# Mutating an antibody Fv against a stress-response A/B barrel protein

The target was a stress-response A/B barrel domain-containing protein from Bacteroidota.

Target sequence: MKFYRPIVILVTVAMFMLTSCESSTNSPEKGIITHTVFFKLKHPKGSEAEKEFLAQAVALKSINTVMNMTQVTEIGQKNDFDLGLTMQFKNQADYDTYSNHPDHVEFVKNVWDKEVVDFMEIDYIVE

Starting heavy chain (HC) and light chain (LC), each numbered sequentially: VH: QVQLQQSGPRLVRPSQTLSLTCAISGDSINKRYSSWSWIRQSPSRGLEWLGRTLYYVAWFNDYAVSVKSRITVNPDTSRNQFTLQLNSVTPEDTALYYCARLPPGQRRGGHYFDYWGQGTLVTVSS VL: QSALTQPASVSGSPGQSITISCTGTSSDVDEYVFFSWYQQHPDKAPKVLLYEVSGRPSGVSSRFSGSKSGNTASLTISGLQAEDQADYHCSSYTGSEPYVFGGGTKLTVL

Modelled complex:
Amino acid sequence: MKFYRPIVILVTVAMFMLTSCESSTNSPEKGIITHTVFFKLKHPKGSEAEKEFLAQAVALKSINTVMNMTQVTEIGQKNDFDLGLTMQFKNQADYDTYSNHPDHVEFVKNVWDKEVVDFMEIDYIVE
Amino acid sequence: QVQLQQSGPRLVRPSQTLSLTCAISGDSINKRYSSWSWIRQSPSRGLEWLGRTLYYVAWFNDYAVSVKSRITVNPDTSRNQFTLQLNSVTPEDTALYYCARLPPGQRRGGHYFDYWGQGTLVTVSS
Amino acid sequence: QSALTQPASVSGSPGQSITISCTGTSSDVDEYVFFSWYQQHPDKAPKVLLYEVSGRPSGVSSRFSGSKSGNTASLTISGLQAEDQADYHCSSYTGSEPYVFGGGTKLTVL
């Protein structure tokens, strides 16, 4: 039986230059989910209870699927909300991970449900 | 059209458990941000909120202090219904019991009950 | 004692306007948020008339209007009609407590 000598094929490893250039901060990439929520608290504006609520809400940014969580102020004249949060998710699976995360569930049960008296949530993607 | 249809016994003996069911049609019990409540009415106390089950991304329960030690509200997503269990009843639990919906969605401004069941008069007596 | 106080009864004649008050017993002006009002005819479930103090659901007549001053919410019924004869309940979400209801007001149309 004769050995067949394999020809060594030099596999050129093409270095895929992945551009790590993220979308501009002003224009999210197509398919990124932006989660926005605007809300009113039972607490007086500027109170320590308001600050504590916001600190607890912003602490949810430590959930690893959350991107770019930002506290915002609603300044429009067509509603009466003031406080808001925005954040982004790569896809629906990452959003669902956030939604079902134990820290988020505990915050909703123990803080949000007791202290938020009205809210508006709008989730969107770039077309 | 959303409808809440109540069922359950109308006579309960003292120390027993009062159990009522609210079946939902025209809506889903696990619609995001909606909650499902039990409210009772008696001549001496008027309308009295007892408790709720709420679906956000998980189920939460919240109960009035006056009944917290005796009440359970359970969702049943497979049957699209929710139940009231009130343990250790006394004649003071005699009332007209309603189930009610807090509307689903945002921008409601406050908490109000937009759809109510037909009512079930429950008498607690020997 | 209810946390929300309503008059036990009010009366009016057809065509008149009447006002039903609902006053929170706490002096904290932020305790009572988003008052709502329910109409209840005999042997019927309550039906929401107003939410968020003055918001009106679809299908509710503009004869029903609401306002708030301090801890007092007011329901005003203008152009009173015979079918307005009913019990009226106010409620509020307090944020620290679940939903609270007033004792109810019986409206008689004479």

All structures and outcomes here were predicted by computation, and none was measured in an experiment.

1. The first step put leucine in place of HC Val57 (CDR-H2) and tyrosine in place of HC Gly109 (CDR-H3). The starting design, the initial baseline, had no reliable placement on the target, so neither residue had assignable contacts. With these mutations, the binder was predicted to rank below the baseline, and both were dropped. The variant could not be placed either, leaving no contacts to explain the difference.

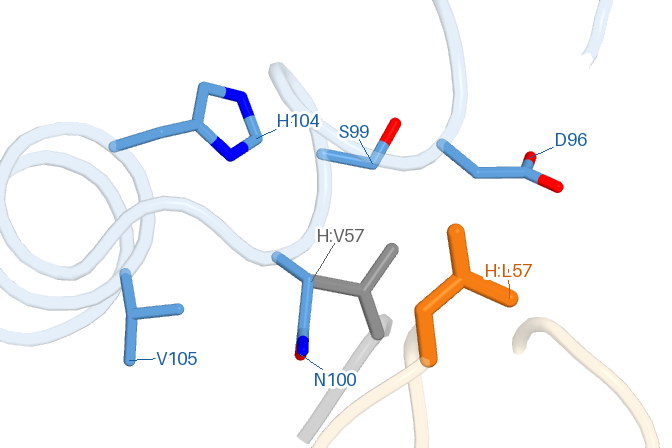
Leucine in place of HC Val57 near target Asp96, Ser99, Asn100, His104 and Val105, with the old side chain gray, the new one orange and target residues blue. Only one of the repeated predictions is pictured each time, with dashes for its possible hydrogen bonds; some don't hold up in repeat predictions, and the text doesn't count them.

2. Next came lysine in place of HC Gly109 and phenylalanine in place of LC Tyr93 (CDR-L3), again with no known starting contacts. This binder was predicted to outbind the baseline and replaced it. A credible complex emerged, with LC Phe93 resting against target Lys114 and HC Lys109 grazing target Val117 and Asp118. The less polar ring may have suited the hydrocarbon stem of target Lys114, but either mutation could have been responsible.

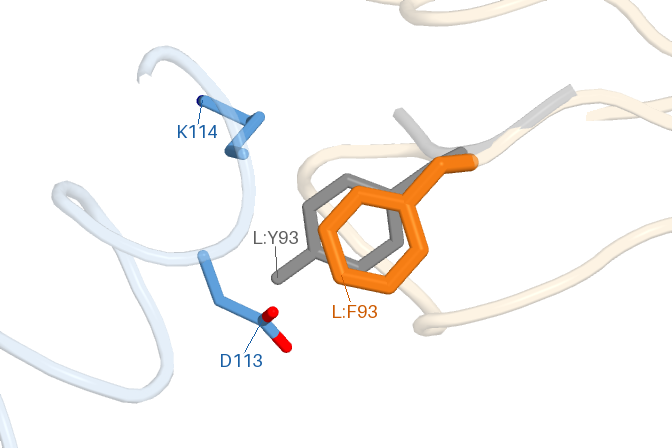
Phenylalanine in place of LC Tyr93, with the designs superimposed beside target Asp113 and Lys114.

3. Tyrosine went in place of HC Phe60 (CDR-H2), which lay against the target's helical Val105 and Lys109, and phenylalanine in place of LC Tyr32 (CDR-L1), which had no consistent contact. Assessed computationally, the binder greatly underperformed the baseline and was set aside. It no longer settled into a reliable position. An added hydroxyl may have fitted poorly beside target Val105, though the LC mutation could also have disturbed its own loop.

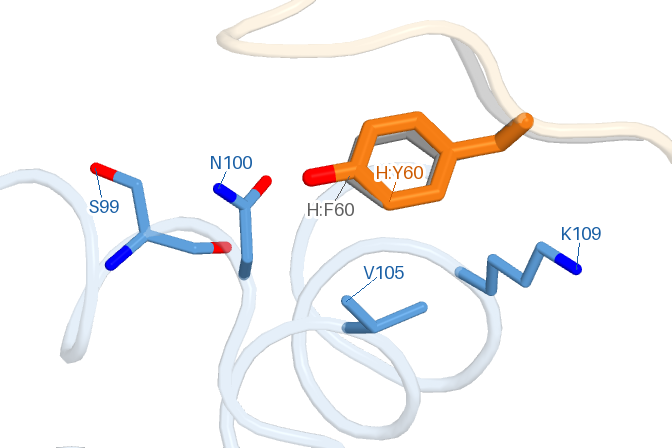
Tyrosine in place of HC Phe60, with the designs superimposed beside target Ser99, Asn100, Val105 and Lys109.

4. This step put aspartate in place of HC Arg108 (CDR-H3), which brushed target Asp118, and leucine in place of LC Pro98 (CDR-L3), which had no steady partner. The complex was expected to form more readily, and both mutations were kept. HC Asp108 made no lasting contact, and LC Leu98 only skimmed target Lys114. Elsewhere, HC Lys109 settled against target Phe119 and LC Glu31 gained a salt bridge to target Lys42, suggesting an indirect benefit from repositioned loops.

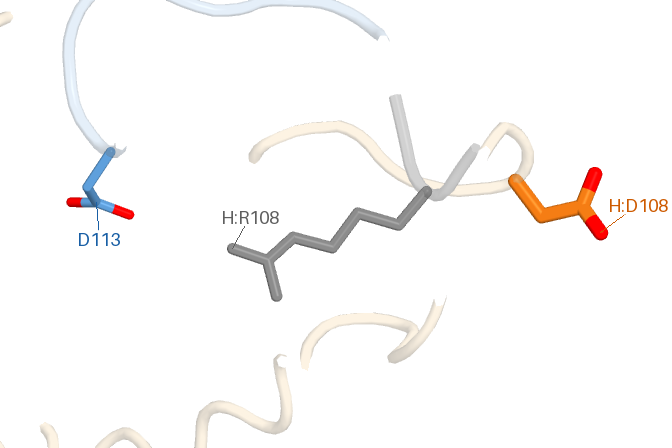
Aspartate in place of HC Arg108, shown with target Asp113.

5. In CDR-H3, aspartate went in place of HC Gly105, which grazed target Phe119, and serine in place of HC Arg107. The arginine had leaned on target Phe81 and Met120, formed a salt bridge with target Asp118 and shared a backbone hydrogen bond with target Phe119. Predicted binding went down sharply, so the baseline stood. The variant had no dependable docking position. Serine lacked arginine's reach and charge, a plausible cause, although losing a flexible glycine may also have mattered.

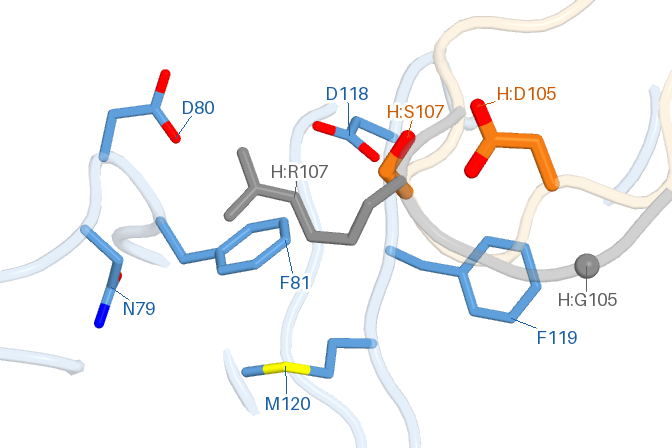
Serine in place of HC Arg107 and aspartate in place of HC Gly105, with the designs superimposed near target Asp80, Phe81, Asp118, Phe119 and Met120.

6. Glutamine went in place of HC Leu54 (CDR-H2), which just reached target Asp113, and isoleucine in place of LC Phe34 (CDR-L1), which sat against Val117 on a target strand. With this pair, the binder likely ranked far below the baseline, and neither was retained. HC Gln54 hydrogen-bonded to target Asp113, and LC Ile34 still met target Val117. However, HC His111 lost its hydrogen bond to the backbone of target Asp113, and LC Glu52 approached the similarly negative target Asp118. Those costs may have outweighed some added packing elsewhere.

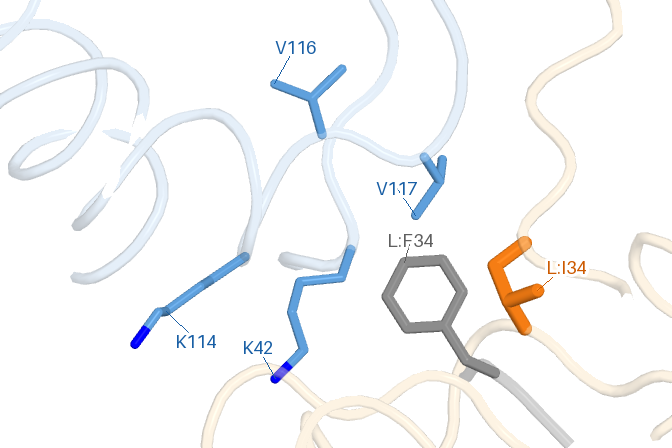
Isoleucine in place of LC Phe34, among target Lys42, Lys114, Val116 and Val117.

7. Within CDR-H2, tryptophan went in place of HC Leu54, with its light touch on target Asp113, and asparagine in place of HC Val57, which rested on target His104 and Val105. This binder was predicted to outbind the baseline and took over that role. HC Trp54 spanned target Val108, Lys109 and Asp113, while HC Asn57 hydrogen-bonded to target His104 and the backbone of target Ser99. Hydrogen bonds also appeared from HC Tyr56 to target Glu121 and from the HC Asn61 backbone to target Lys109, although HC Lys109 left target Phe119. Broader coverage of the helical surface and new polar bonds probably helped, with neither mutation tested alone.

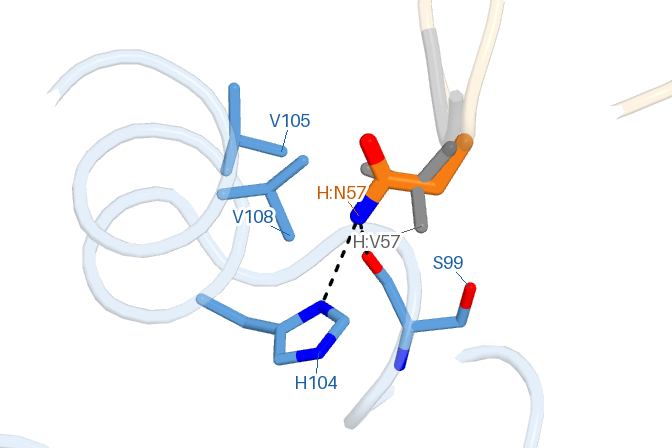
Asparagine in place of HC Val57, beside target Ser99, His104, Val105 and Val108.

8. Tyrosine went in place of HC Trp54, which covered target Val108, Lys109 and Asp113, and valine in place of LC Asp30 (CDR-L1), which lay against Pro44 in a target loop. When modelled, the binder underperformed the baseline by a wide margin and was discarded. No trustworthy complex emerged. A single ring may have been too small to substitute for tryptophan, but the LC mutation clouded that reading.

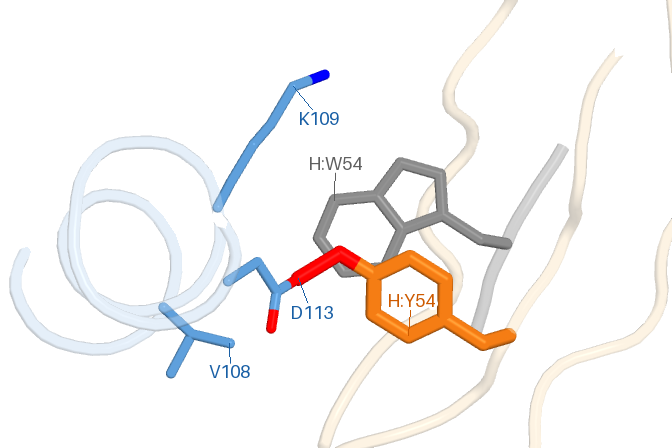
Tyrosine in place of HC Trp54, beside target Val108, Lys109 and Asp113.

9. This step combined tyrosine in place of HC Phe60 with asparagine in place of HC Arg107. The phenylalanine had covered target Val105, Val108 and Lys109, while the arginine formed salt bridges with target Asp80 and Asp118 and lay along target Phe81 and Met120. The complex was expected to form far less readily, so neither mutation stayed. The binder could not be positioned with confidence. Losing a positive charge between two aspartates seemed a likely cost, perhaps compounded by a hydroxyl near the target's valines.

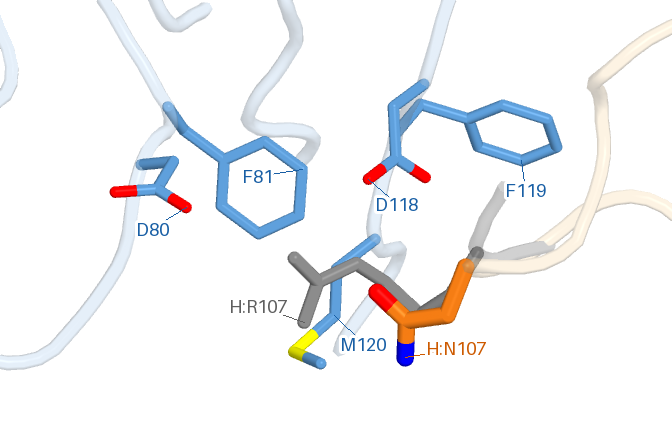
Asparagine in place of HC Arg107, near target Asp80, Phe81, Asp118, Phe119 and Met120.

10. Tryptophan went in place of HC Phe60, still on target Val105, Val108 and Lys109, and tyrosine in place of LC Gly95 (CDR-L3), which brushed target Lys42 and Lys114. Computed binding went down steeply, and the baseline remained. HC Trp60 kept the same partners and LC Tyr95 pressed against target Lys114, but the hydrogen bonds from HC Tyr56 to target Glu121 and HC Asn61 to target Lys109 disappeared. Extra bulk at either site may have nudged CDR-H2 out of alignment.

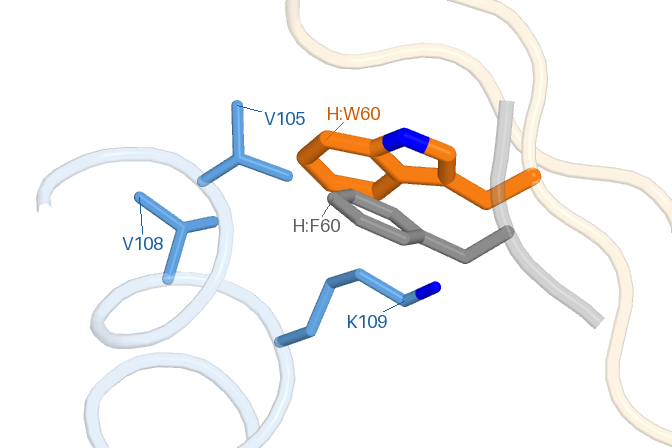
Tryptophan in place of HC Phe60, beside target Val105, Val108 and Lys109.

11. Tyrosine went in place of HC Asn61 (CDR-H2), whose backbone hydrogen-bonded to target Lys109, and lysine in place of HC His111 (CDR-H3), which bonded to the backbone of target Asp113. With both, the binder likely ranked alongside the baseline, which stayed unchanged. Both hydrogen bonds survived, the first needing no particular side chain. HC Lys111 gained a salt bridge to target Asp113 as HC Lys109 lost its own, so one lysine apparently just took over from another.

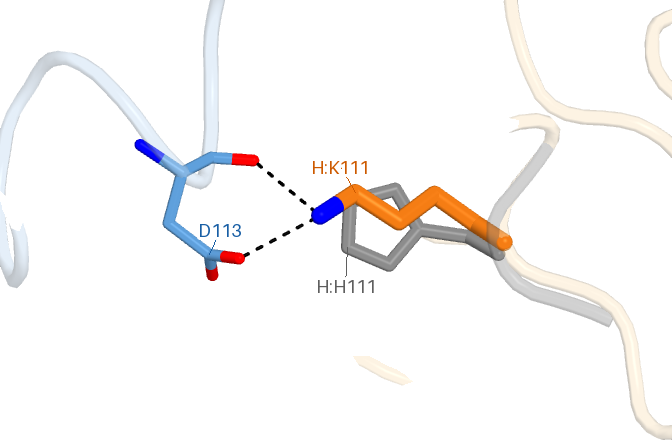
Lysine in place of HC His111, next to target Asp113.

12. Glutamate went in place of both HC Asp108 and LC Val33 (CDR-L1). The aspartate had bonded through its backbone to target Asp118 despite their like charges, and the valine had rested on target Lys42. This binder was predicted to underperform the baseline badly and was dropped. Both contacts persisted and the like charges separated, but LC Asp30 lost touch with target Pro44. These small shifts did not explain so large a decline.

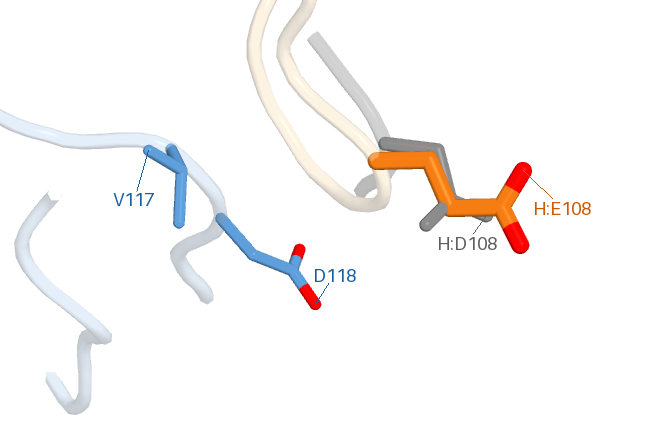
Glutamate in place of HC Asp108, beside target Val117 and Asp118.

13. Lysine went in place of HC Arg52 (CDR-H2), a salt-bridge partner of target Asp113, and isoleucine in place of HC Arg107, which engaged target Asp80, Phe81, Asp118 and Met120. Assessed by prediction, the binder underperformed the baseline and was not kept. HC Lys52 preserved its salt bridge, whereas HC Ile107 retained only target Met120, and LC Asp30 left target Pro44. New hydrogen bonds elsewhere apparently could not make up for the salt bridges lost at HC position 107.

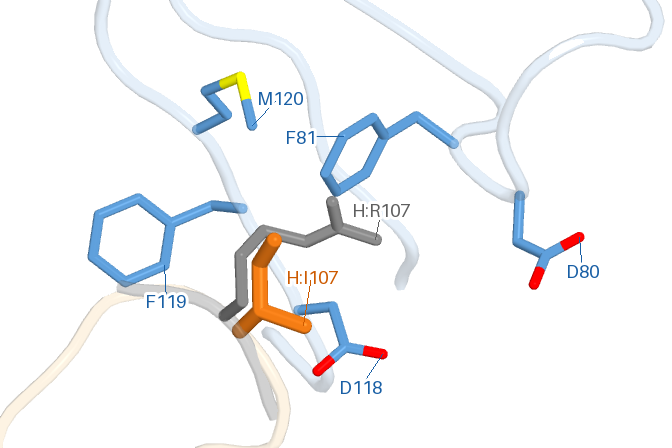
Isoleucine in place of HC Arg107, near target Asp80, Phe81, Asp118, Phe119 and Met120.

14. Leucine went in place of HC Trp54, which spanned target Val108, Lys109 and Asp113, and asparagine in place of HC Gln106 (CDR-H3), which ran along target Phe119, Met120 and Glu121. The complex was expected to form much less readily, and the baseline held. HC Leu54 made no consistent contact, and HC Asn106 lost target Phe119 but kept a hydrogen bond to the backbone of target Glu121. HC Tyr56 switched from target Glu121 to Asp113, and HC Asn57 and Asn61 lost their bonds to target Ser99 and Lys109. Either smaller side chain may have loosened the fit.

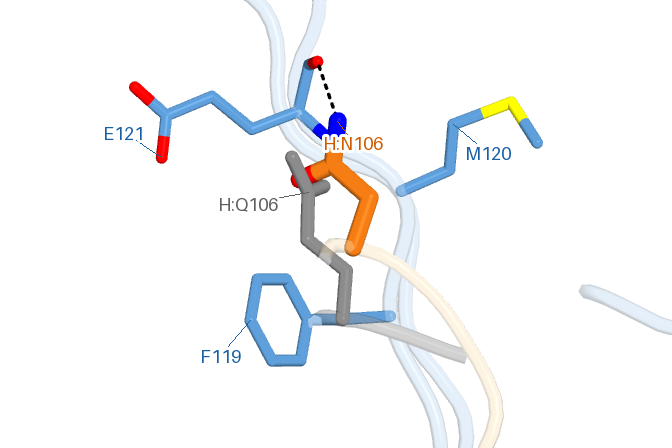
Asparagine in place of HC Gln106, beside target Phe119, Met120 and Glu121.

The best design overall came from step 7: VH: QVQLQQSGPRLVRPSQTLSLTCAISGDSINKRYSSWSWIRQSPSRGLEWLGRTWYYNAWFNDYAVSVKSRITVNPDTSRNQFTLQLNSVTPEDTALYYCARLPPGQRDKGHYFDYWGQGTLVTVSS VL: QSALTQPASVSGSPGQSITISCTGTSSDVDEYVFFSWYQQHPDKAPKVLLYEVSGRPSGVSSRFSGSKSGNTASLTISGLQAEDQADYHCSSFTGSELYVFGGGTKLTVL

It carried HC Trp54, Asn57, Asp108 and Lys109, plus LC Phe93 and Leu98. Its predicted binding ranked far above the start, with moderate confidence in the modelled interface.

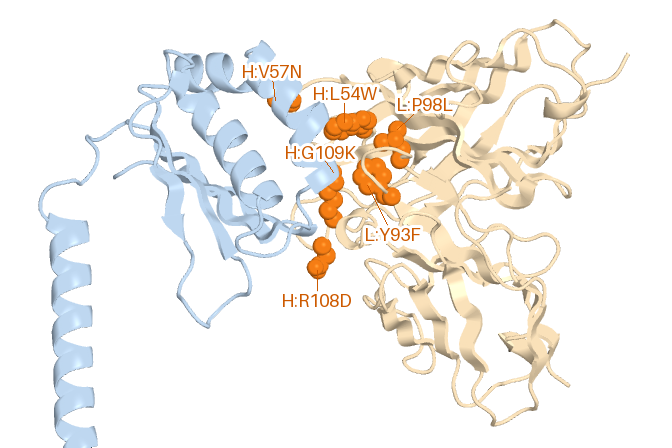
The whole final complex, with the target pale blue, the binder pale orange and side chains that differ from the start as orange spheres.

On the target's helical surface, the predictions favored aromatic coverage of Val105, Val108 and Lys109 by HC Trp54 and Phe60, bordered by hydrogen bonds from HC Tyr56 and Asn57. Along the target strand, they favored long side chains: HC Gln106 across target Phe119 to Glu121, and a positive HC Arg107 reaching target Asp80 and Asp118. Target Asp113 drew basic or hydrogen-bonding partners in HC Arg52, Lys109 and His111, while nonpolar LC Val33, Phe34 and Phe93 met target Lys42, Val117 and Lys114.

The predictions argued against shrinking HC Trp54, enlarging HC Phe60, or trading HC Arg107 for a shorter, uncharged residue. Since every mutation came paired with another, these preferences remained inferences, best supported where several variants pointed the same way.